# Fitting a nanobody to a Flavobacterium phage envelope protein

How can a binder cover exposed hydrophobic side chains while satisfying the polar groups among them? That is the problem posed by this site on a phage envelope protein from Flavobacterium branchiophilum. The structures and binding effects described here are computed, and none has been measured.

Target: MFTLNQIIVAHQEVKSAADFPFLMQNLFNIGVKSFETFVANGQTIYTGVAGFQLKTAPLYEALLVNQTTDSQLFMSKLKDHQQQKTDFPTFCSDCAKTGIAKWEVCLEQWTCTYFDSQGHNVLIENIPN

Starting nanobody: QVQLQESGGGLVQAGGSLRLSCAASGRTLSDYVVGWFRQAPGTEREFVAAIEASSGSTYYADSVKGRFTISIDKAKNTVYLQMNSLKPEDTAVYYCAALSLNSAMSPKNYWGQGTQVTVSS

A model of the two together, with the target as the first chain:
């Protein structure tokens, strides 16, 4: 299937959030259907056809994800992150504190969905195309 | 922000060795995949090698496997590319990059300015 080399190559031309649709197309072309990032350890899982998966290494020791969700505070922290006011570890800490356990980018639907610790959708964003 | 500075390029004869360094400042490399890419005049930039900073896992282009070794010194926040058995076709500008593979619709990659490697026959 796809390899981490191919994922790395797909990322090399990205300069800003405006390139995200281009990145999504490149990942789709190598066979990625979705990817999920887990707040508890920063691991990303890329999923392809027939259940094929490729996992990055965990980035840090476990964060405790709050079982209570504060969706309005989360949306504020997400906006800050998308404006590059916070780095990835800070955003993951914000997610944990506001009750977000993971997000999933679906390359077939062109969405990014944020889930609480019970698996409920907290926010669905459409990826511009 | 991550700032990357490459060093260690130069002129070397075929069969020789060079060691490239990529020193990072501003933030640790711990949440990045750090890679080396190269570009010769009139060609597209090509992948050379990468390392996941958190795990130490390494990845190589087929053209350099067995000759190049990527490594990281986390305490110095520096990635190295040891290049052995150099060939004229390795001549290129070598770029270091810190790539975020896990961003939620906000990918941010950082690039160095490049260092020239010239391998004479």
């Amino acid at each position: 299937m796809f390899t981490l080399n191919q994922i790395i190559v797909a990322h090399q031309e990205v300069k800003s959030a405006a390139d995200f649709p281009f990145l999504m197309q490149n990942l789709f072309n190598i066979g990625v259907k979705s990817f999920e990032t887990f707040v508890a350890n920063g691991q990303t899982i890329y999923t392809g056809v027939a259940g094929f998966q490729l996992k990055t290494a965990p980035l840090y020791e476990a964060l405790l994800v709050n079982q209570t969700t504060d969706s309005q505070l989360f949306m504020s922290k997400l906006k800050d992150h998308q404006q590059q006011k916070t780095d990835f570890p800070t955003f993951c800490s914000d997610c944990a504190k506001t009750g977000i356990a993971k997000w999933e980018v679906c390359l077939e639907q062109w969405t990014c969905t944020y889930f609480d610790s019970q698996g409920h959708n907290v926010l669905i964003e459409n990826i511009p195309n | 922000q991550v700032q990357l500075q490459e060093s260690g390029g130069g002129l070397v004869q075929a069969g020789g060795s060079l060691r490239l360094s990529c020193a990072a400042s501003g933030r640790t490399l711990s949440d990045y995949v750090v890679g080396w890419f190269r570009q010769a005049p009139g060609t597209e930039r090509e992948f050379v090698a990468a390392i996941e900073a958190s795990s130490g896992s390494t990845y190589y282009a087929d053209s350099v496997k067995g000759r190049f070794t990527i490594s990281i010194d986390k305490a110095k926040n520096t990635v190295y590319l040891q290049m052995n058995s150099l060939k004229p076709e390795d001549t290129a500008v070598y770029y270091c990059a810190a790539l975020s593979l896990n961003s939620a619709m906000s990918p941010k990659n950082y690039w160095g300015q490049g260092t020239q490697v010239t391998v004479s026959s």

Numbering runs sequentially along each chain. Each candidate is compared with the parent sequence, the best design so far. Edited residues belong to the binder, and their contact partners to the target.

## CDR3 and CDR1

Q: Ser30 in CDR1 grazes target Leu59, while Met105 in CDR3 rests against Phe20, Cys112, Glu125 and Ile127. Does p.Ser30Asn/p.Met105Arg give the target a stronger partner?

A: Yes, a stronger predicted partner, and the new parent. Asn30 remains peripheral. Arg105 keeps the hydrophobic contacts and forms a salt bridge with Glu125, a plausible benefit, though this pair alone cannot assign credit.

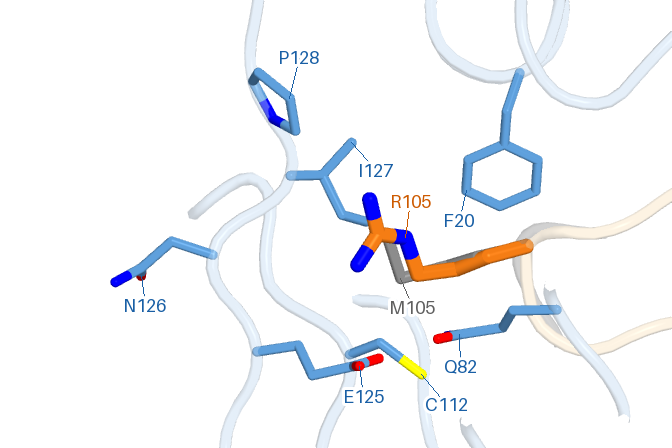
p.Met105Arg near Phe20, Glu125 and Ile127, with the old side chain gray, the new orange and target residues blue. Here and below, any dashes link polar atoms that lie close in one sampled model; the text goes by what most predictions agree on, which may be fewer bonds.

Q: Asn102 in CDR3 hydrogen-bonds to Thr44 and touches Leu59 and Phe88. Would ordering p.Asn102Gly get you a better binder?

A: Yes, a better one by prediction, so it carries forward. The Gly102 backbone hydrogen-bonds to Thr37, Tyr46 and Trp103. Removing the side chain probably lets the loop settle against these target strands.

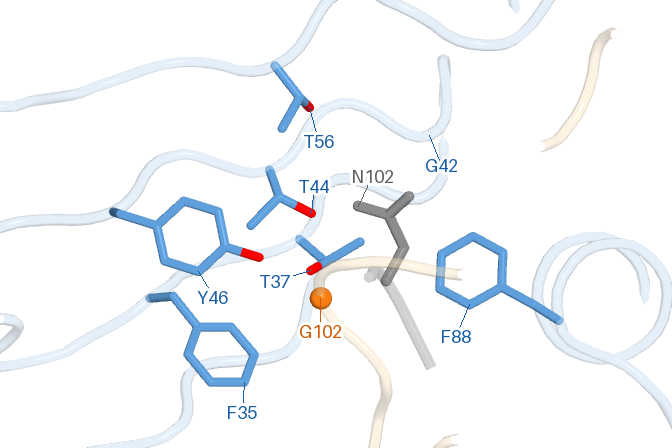
p.Asn102Gly near Thr37, Thr44 and Tyr46.

Q: Ser100 in CDR3 lies against Phe88. True or false: p.Ser100Gln weakens binding.

A: False, predicted binding strengthens, and the edit joins the parent. Gln100 still touches Phe88, while binder Leu99 gains contact with His11 and Leu101 with Ile7. The loop may sit better, although Gly102 loses its Tyr46 bond.

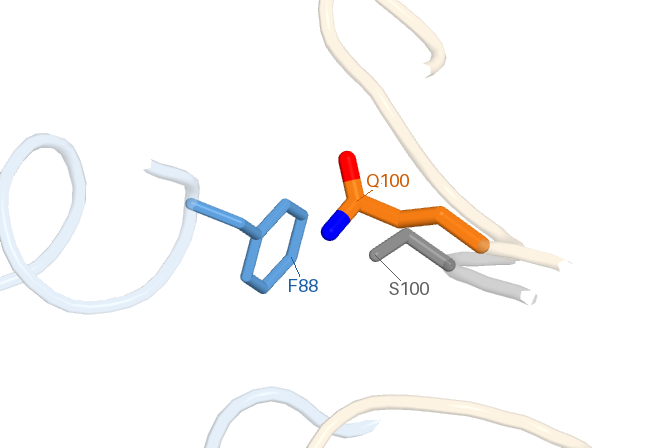
p.Ser100Gln beside Phe88.

Q: Arg27 in CDR1 pairs with Asp87, and Arg105 with Glu125. Could p.Arg27Leu/p.Arg105Ser cost some grip?

A: Yes, the modelled grip loosens. Leu27 finds no steady partner, and Ser105 trades its packing and charge pairing for a hydrogen bond to Gln82. Either lost salt bridge could contribute.

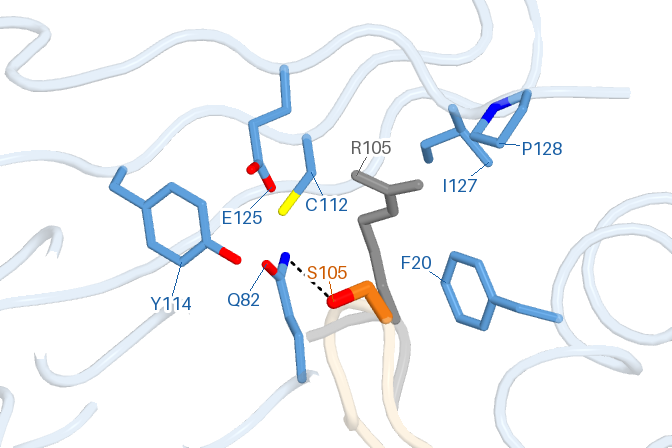
p.Arg105Ser near Phe20, Gln82 and Glu125.

## CDR3 along the target's first helix and adjoining loop

Q: Asn109 hydrogen-bonds to the backbone of His11, Val14 and Lys15. In what direction, if any, would p.Asn109Asp move binding?

A: Sharply downward, in the prediction. Asp109 hardly reaches those residues. Asparagine's amide can donate hydrogen bonds to backbone carbonyls and aspartate's carboxylate cannot, which likely explains the fall.

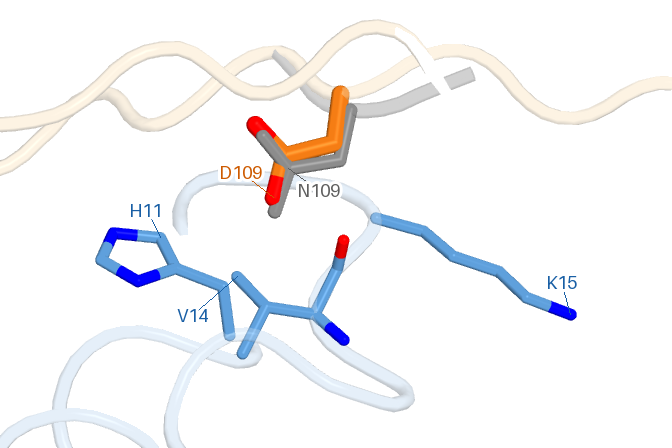
p.Asn109Asp near His11, Val14 and Lys15.

Q: Pro107 nestles among Val14, Ser16, Ala17 and Phe20. After p.Pro107Tyr, how well does the nanobody bind?

A: Probably less well, by computation. Tyr107 reaches His11 and Leu23, but binder Asn109 loses its Val14 packing and Lys15 bond. The bulkier residue seems to displace its neighbour.

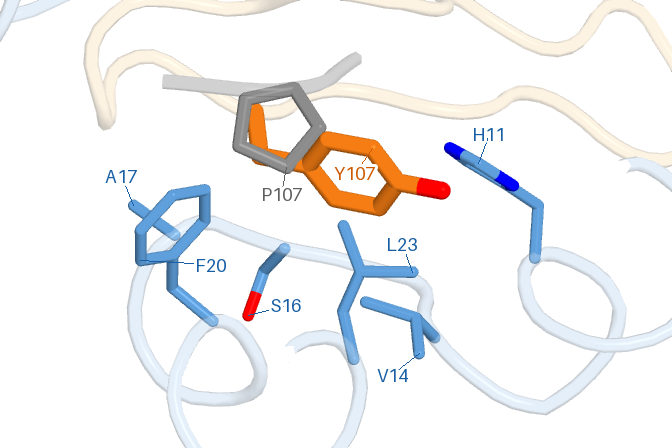
p.Pro107Tyr near Val14, Phe20 and Leu23.

## CDR3 across the target's strands

Q: Arg105 lies along Phe20, Cys112 and Ile127 and pairs with Glu125. Does p.Arg105Lys make a stronger partner?

A: No, an equivalent one in the model, so arginine stays. Lysine preserves these contacts and adds a bond to the Asn126 backbone. Either long, positive side chain appears to serve.

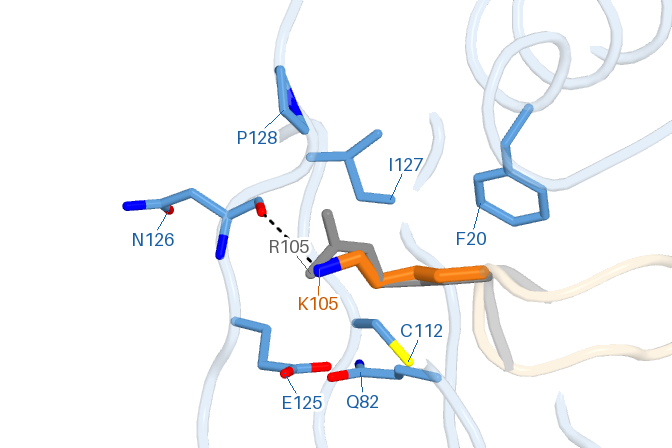
p.Arg105Lys near Phe20, Glu125 and Asn126.

Q: Gly102 bonds through its backbone to Thr37 and Trp103. Would ordering p.Gly102Tyr get you a better binder?

A: No, a worse one is predicted. Tyr102 leans on Thr56, Leu59 and Phe88, but both backbone bonds vanish, as does binder Arg27's salt bridge. The ring probably pushes the loop out of position.

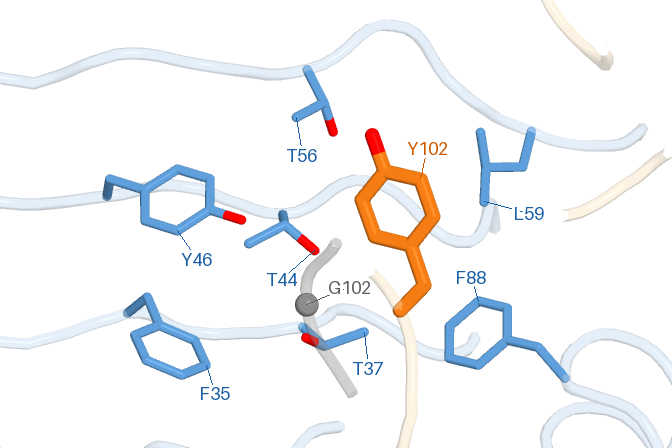
p.Gly102Tyr near Thr37, Leu59 and Phe88.

Q: Leu101 in CDR3 presses against Ile7 and His11. True or false: p.Leu101Gln weakens binding.

A: True, predicted binding weakens. Gln101 exchanges that packing for a hydrogen bond to Tyr46, apparently too little compensation for the lost hydrophobic contact.

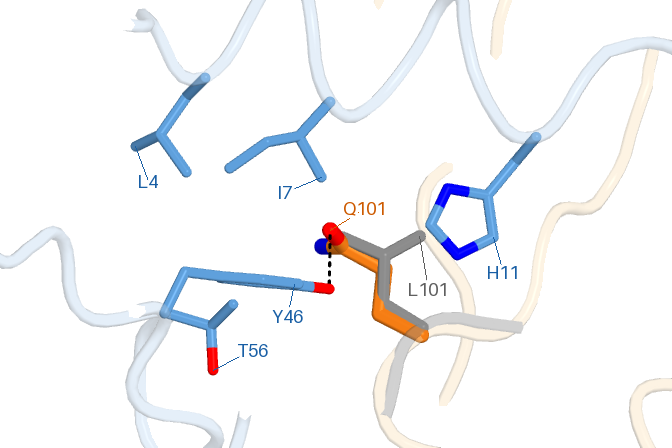
p.Leu101Gln near Ile7, His11 and Tyr46.

## The rim and the Phe20 patch

Q: Lys108 in CDR3 touches Gln84. Could p.Lys108Glu cost some grip?

A: No, the computed grip stays as before, and lysine is retained. Glu108 only brushes Lys15 and Gln84. Tolerance of a charge reversal suggests that this position contributes little.

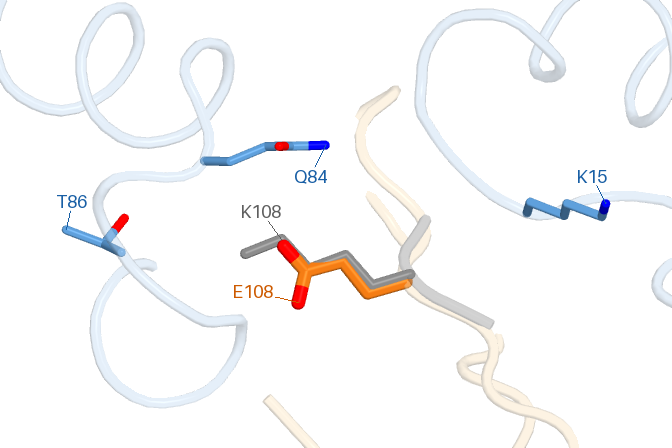
p.Lys108Glu near Lys15 and Gln84.

Q: Asn30 scarcely meets Leu59. In what direction, if any, would the reversion p.Asn30Ser move binding?

A: Neither; the prediction stays put, and so does the parent. Ser30 is equally remote, which points to Arg105 as the source of the first candidate's gain.

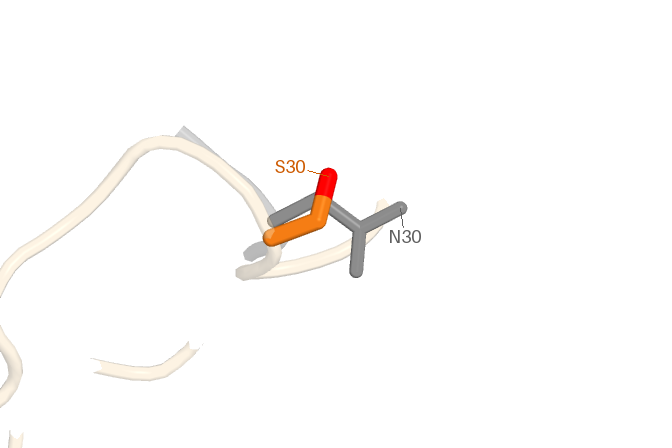
p.Asn30Ser, with no target residue close enough to draw.

Q: Arg105 spans both the Phe20 patch and Glu125. After p.Arg105Phe, how well does the nanobody bind?

A: Less well, the model suggests. Phe105 contacts Phe20, Ile127 and Pro128 but gives up Cys112 and the salt bridge. Like methionine, it offers packing without the charge that seems to matter here.

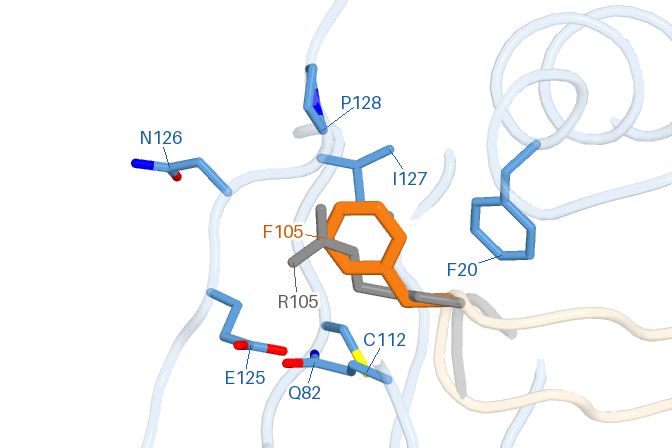
p.Arg105Phe near Phe20, Glu125 and Pro128.

## CDR2 and the neighbouring loops

Q: In CDR2, Ser54 bonds to the Pro58 backbone and touches Leu59, while Tyr59 covers Leu4 and Ile8. Does p.Ser54Val/p.Tyr59His make a stronger partner?

A: No, an equivalent predicted partner, so neither edit is kept. Val54 retains only Leu59, and His59 only Leu4. The lost contacts may be minor, or the edits may offset each other.

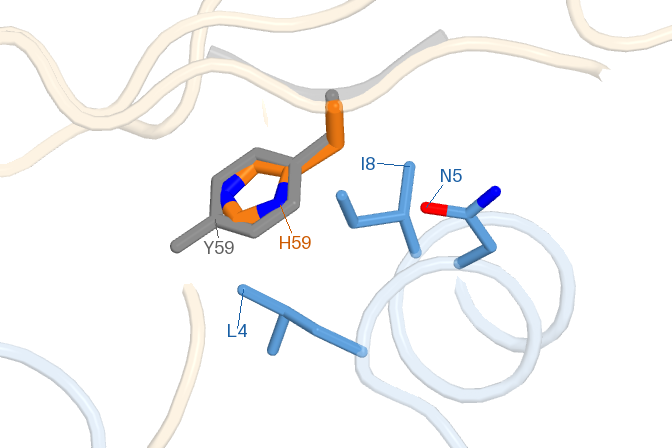
p.Tyr59His near Leu4, Asn5 and Ile8.

Q: In CDR3, Gly102 bonds to Thr37 and Trp103, and Pro107 fits against Val14 and Phe20. Would ordering p.Gly102Pro/p.Pro107Ala get you a better binder?

A: No, a far worse one is expected. Pro102 meets His11, Phe35 and Tyr46 but loses the backbone bonds, plausibly in part because proline has no amide hydrogen. Ala107 bonds to the Ala17 backbone but loses its packing. The blame cannot be divided.

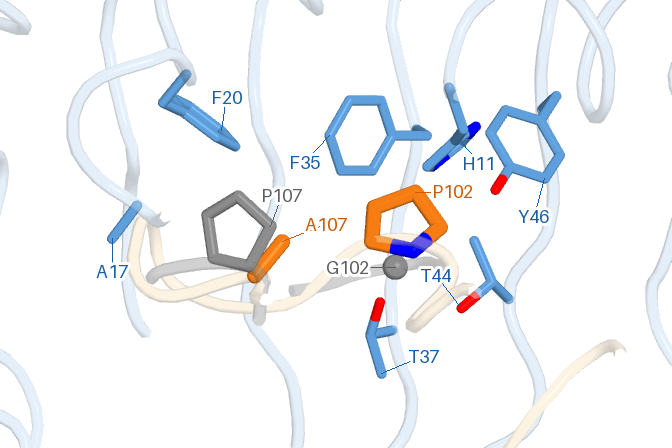
p.Gly102Pro/p.Pro107Ala near Phe20, Phe35, Thr37 and Tyr46.

Q: Ser54 hydrogen-bonds to the Pro58 backbone. True or false: p.Ser54Ala weakens binding.

A: False; predicted binding barely shifts, and serine stays. Ala54 touches Leu59 without the hydrogen bond, so the hydroxyl looks dispensable.

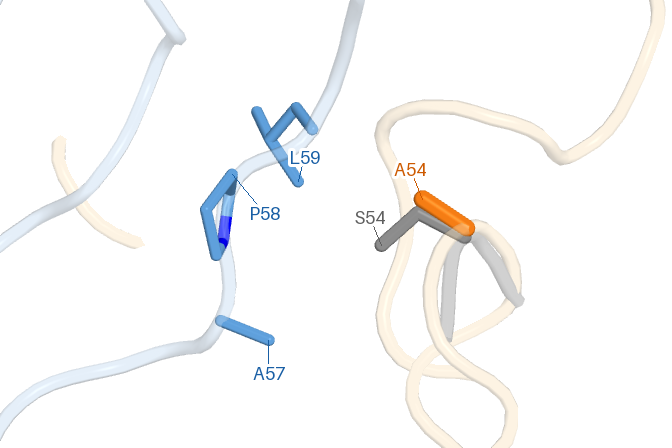
p.Ser54Ala near Pro58 and Leu59.

## CDR1 and the middle of CDR3

Q: Arg27 pairs with Asp87, and Gly102 bonds to Thr37 and Trp103. Could p.Arg27Tyr/p.Gly102Arg cost some grip?

A: Yes, the predicted grip loosens. Tyr27 replaces the salt bridge with a hydrogen bond. Arg102 reaches the Gly42 and Ala57 backbones but loses glycine's bonds. That fits crowding at 102, though either edit could contribute.

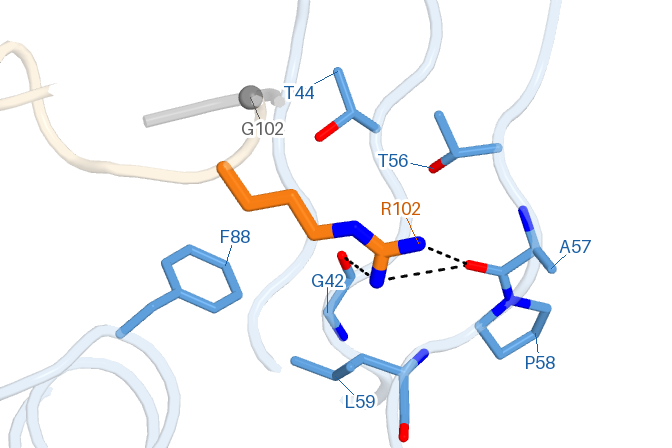
p.Gly102Arg near Gly42, Ala57 and Phe88.

Q: Gln100 touches Phe88, and Ala104 tucks against Trp103 and Tyr114. In what direction, if any, would p.Gln100Thr/p.Ala104Trp move binding?

A: Steeply downward, as modelled. Thr100 keeps Phe88. Trp104 moves onto Phe20, Cys112, Glu125 and Ile127, while binder Arg105 loses Phe20. Competition for space is a likely cause, but neither edit is tested alone.

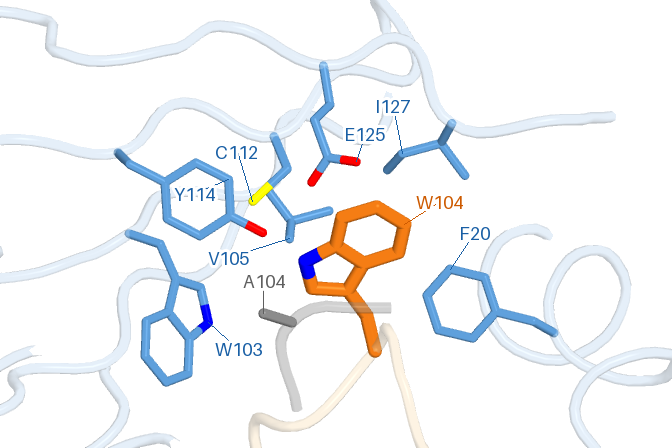
p.Ala104Trp near Phe20, Trp103 and Tyr114.

## What this target wants

The best design carries p.Ser30Asn/p.Ser100Gln/p.Asn102Gly/p.Met105Arg and is predicted to bind far better than the start, with a confidently modelled interface.

Final nanobody: QVQLQESGGGLVQAGGSLRLSCAASGRTLNDYVVGWFRQAPGTEREFVAAIEASSGSTYYADSVKGRFTISIDKAKNTVYLQMNSLKPEDTAVYYCAALQLGSARSPKNYWGQGTQVTVSS

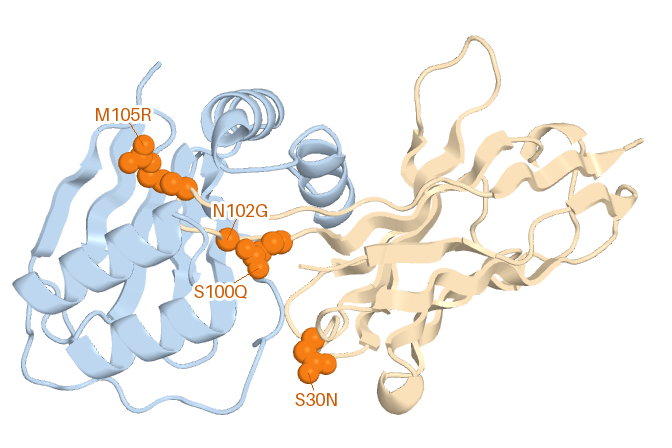
The final complex, with the target pale blue, the binder pale orange and side chains that differ from the start as orange spheres.

The predictions favor an interface carried by CDR3. They prefer glutamine over serine at binder position 100, hydrophobic leucine at 101, and glycine at 102 so the backbone can reach the target's strands. Position 105 suits arginine or lysine, packing on target Phe20 while pairing with Glu125. Compact Pro107 and the hydrogen-bond donor Asn109 hold the target's loop around Val14.

Binder Arg27 and the small Ala104 look worth keeping, though they are changed only in paired edits. Binder Phe37, Phe47 and Trp111 in the framework lie against the target's first helix and remain untested. Positions 30, 54 and 108 tolerate the substitutions tried.

The predictions argue against bulk at 102 or 107, a polar replacement at 101, loss of positive charge at 105 and, especially, aspartate at 109. New contacts seldom appear to repay the loss of CDR3's backbone hydrogen bonds.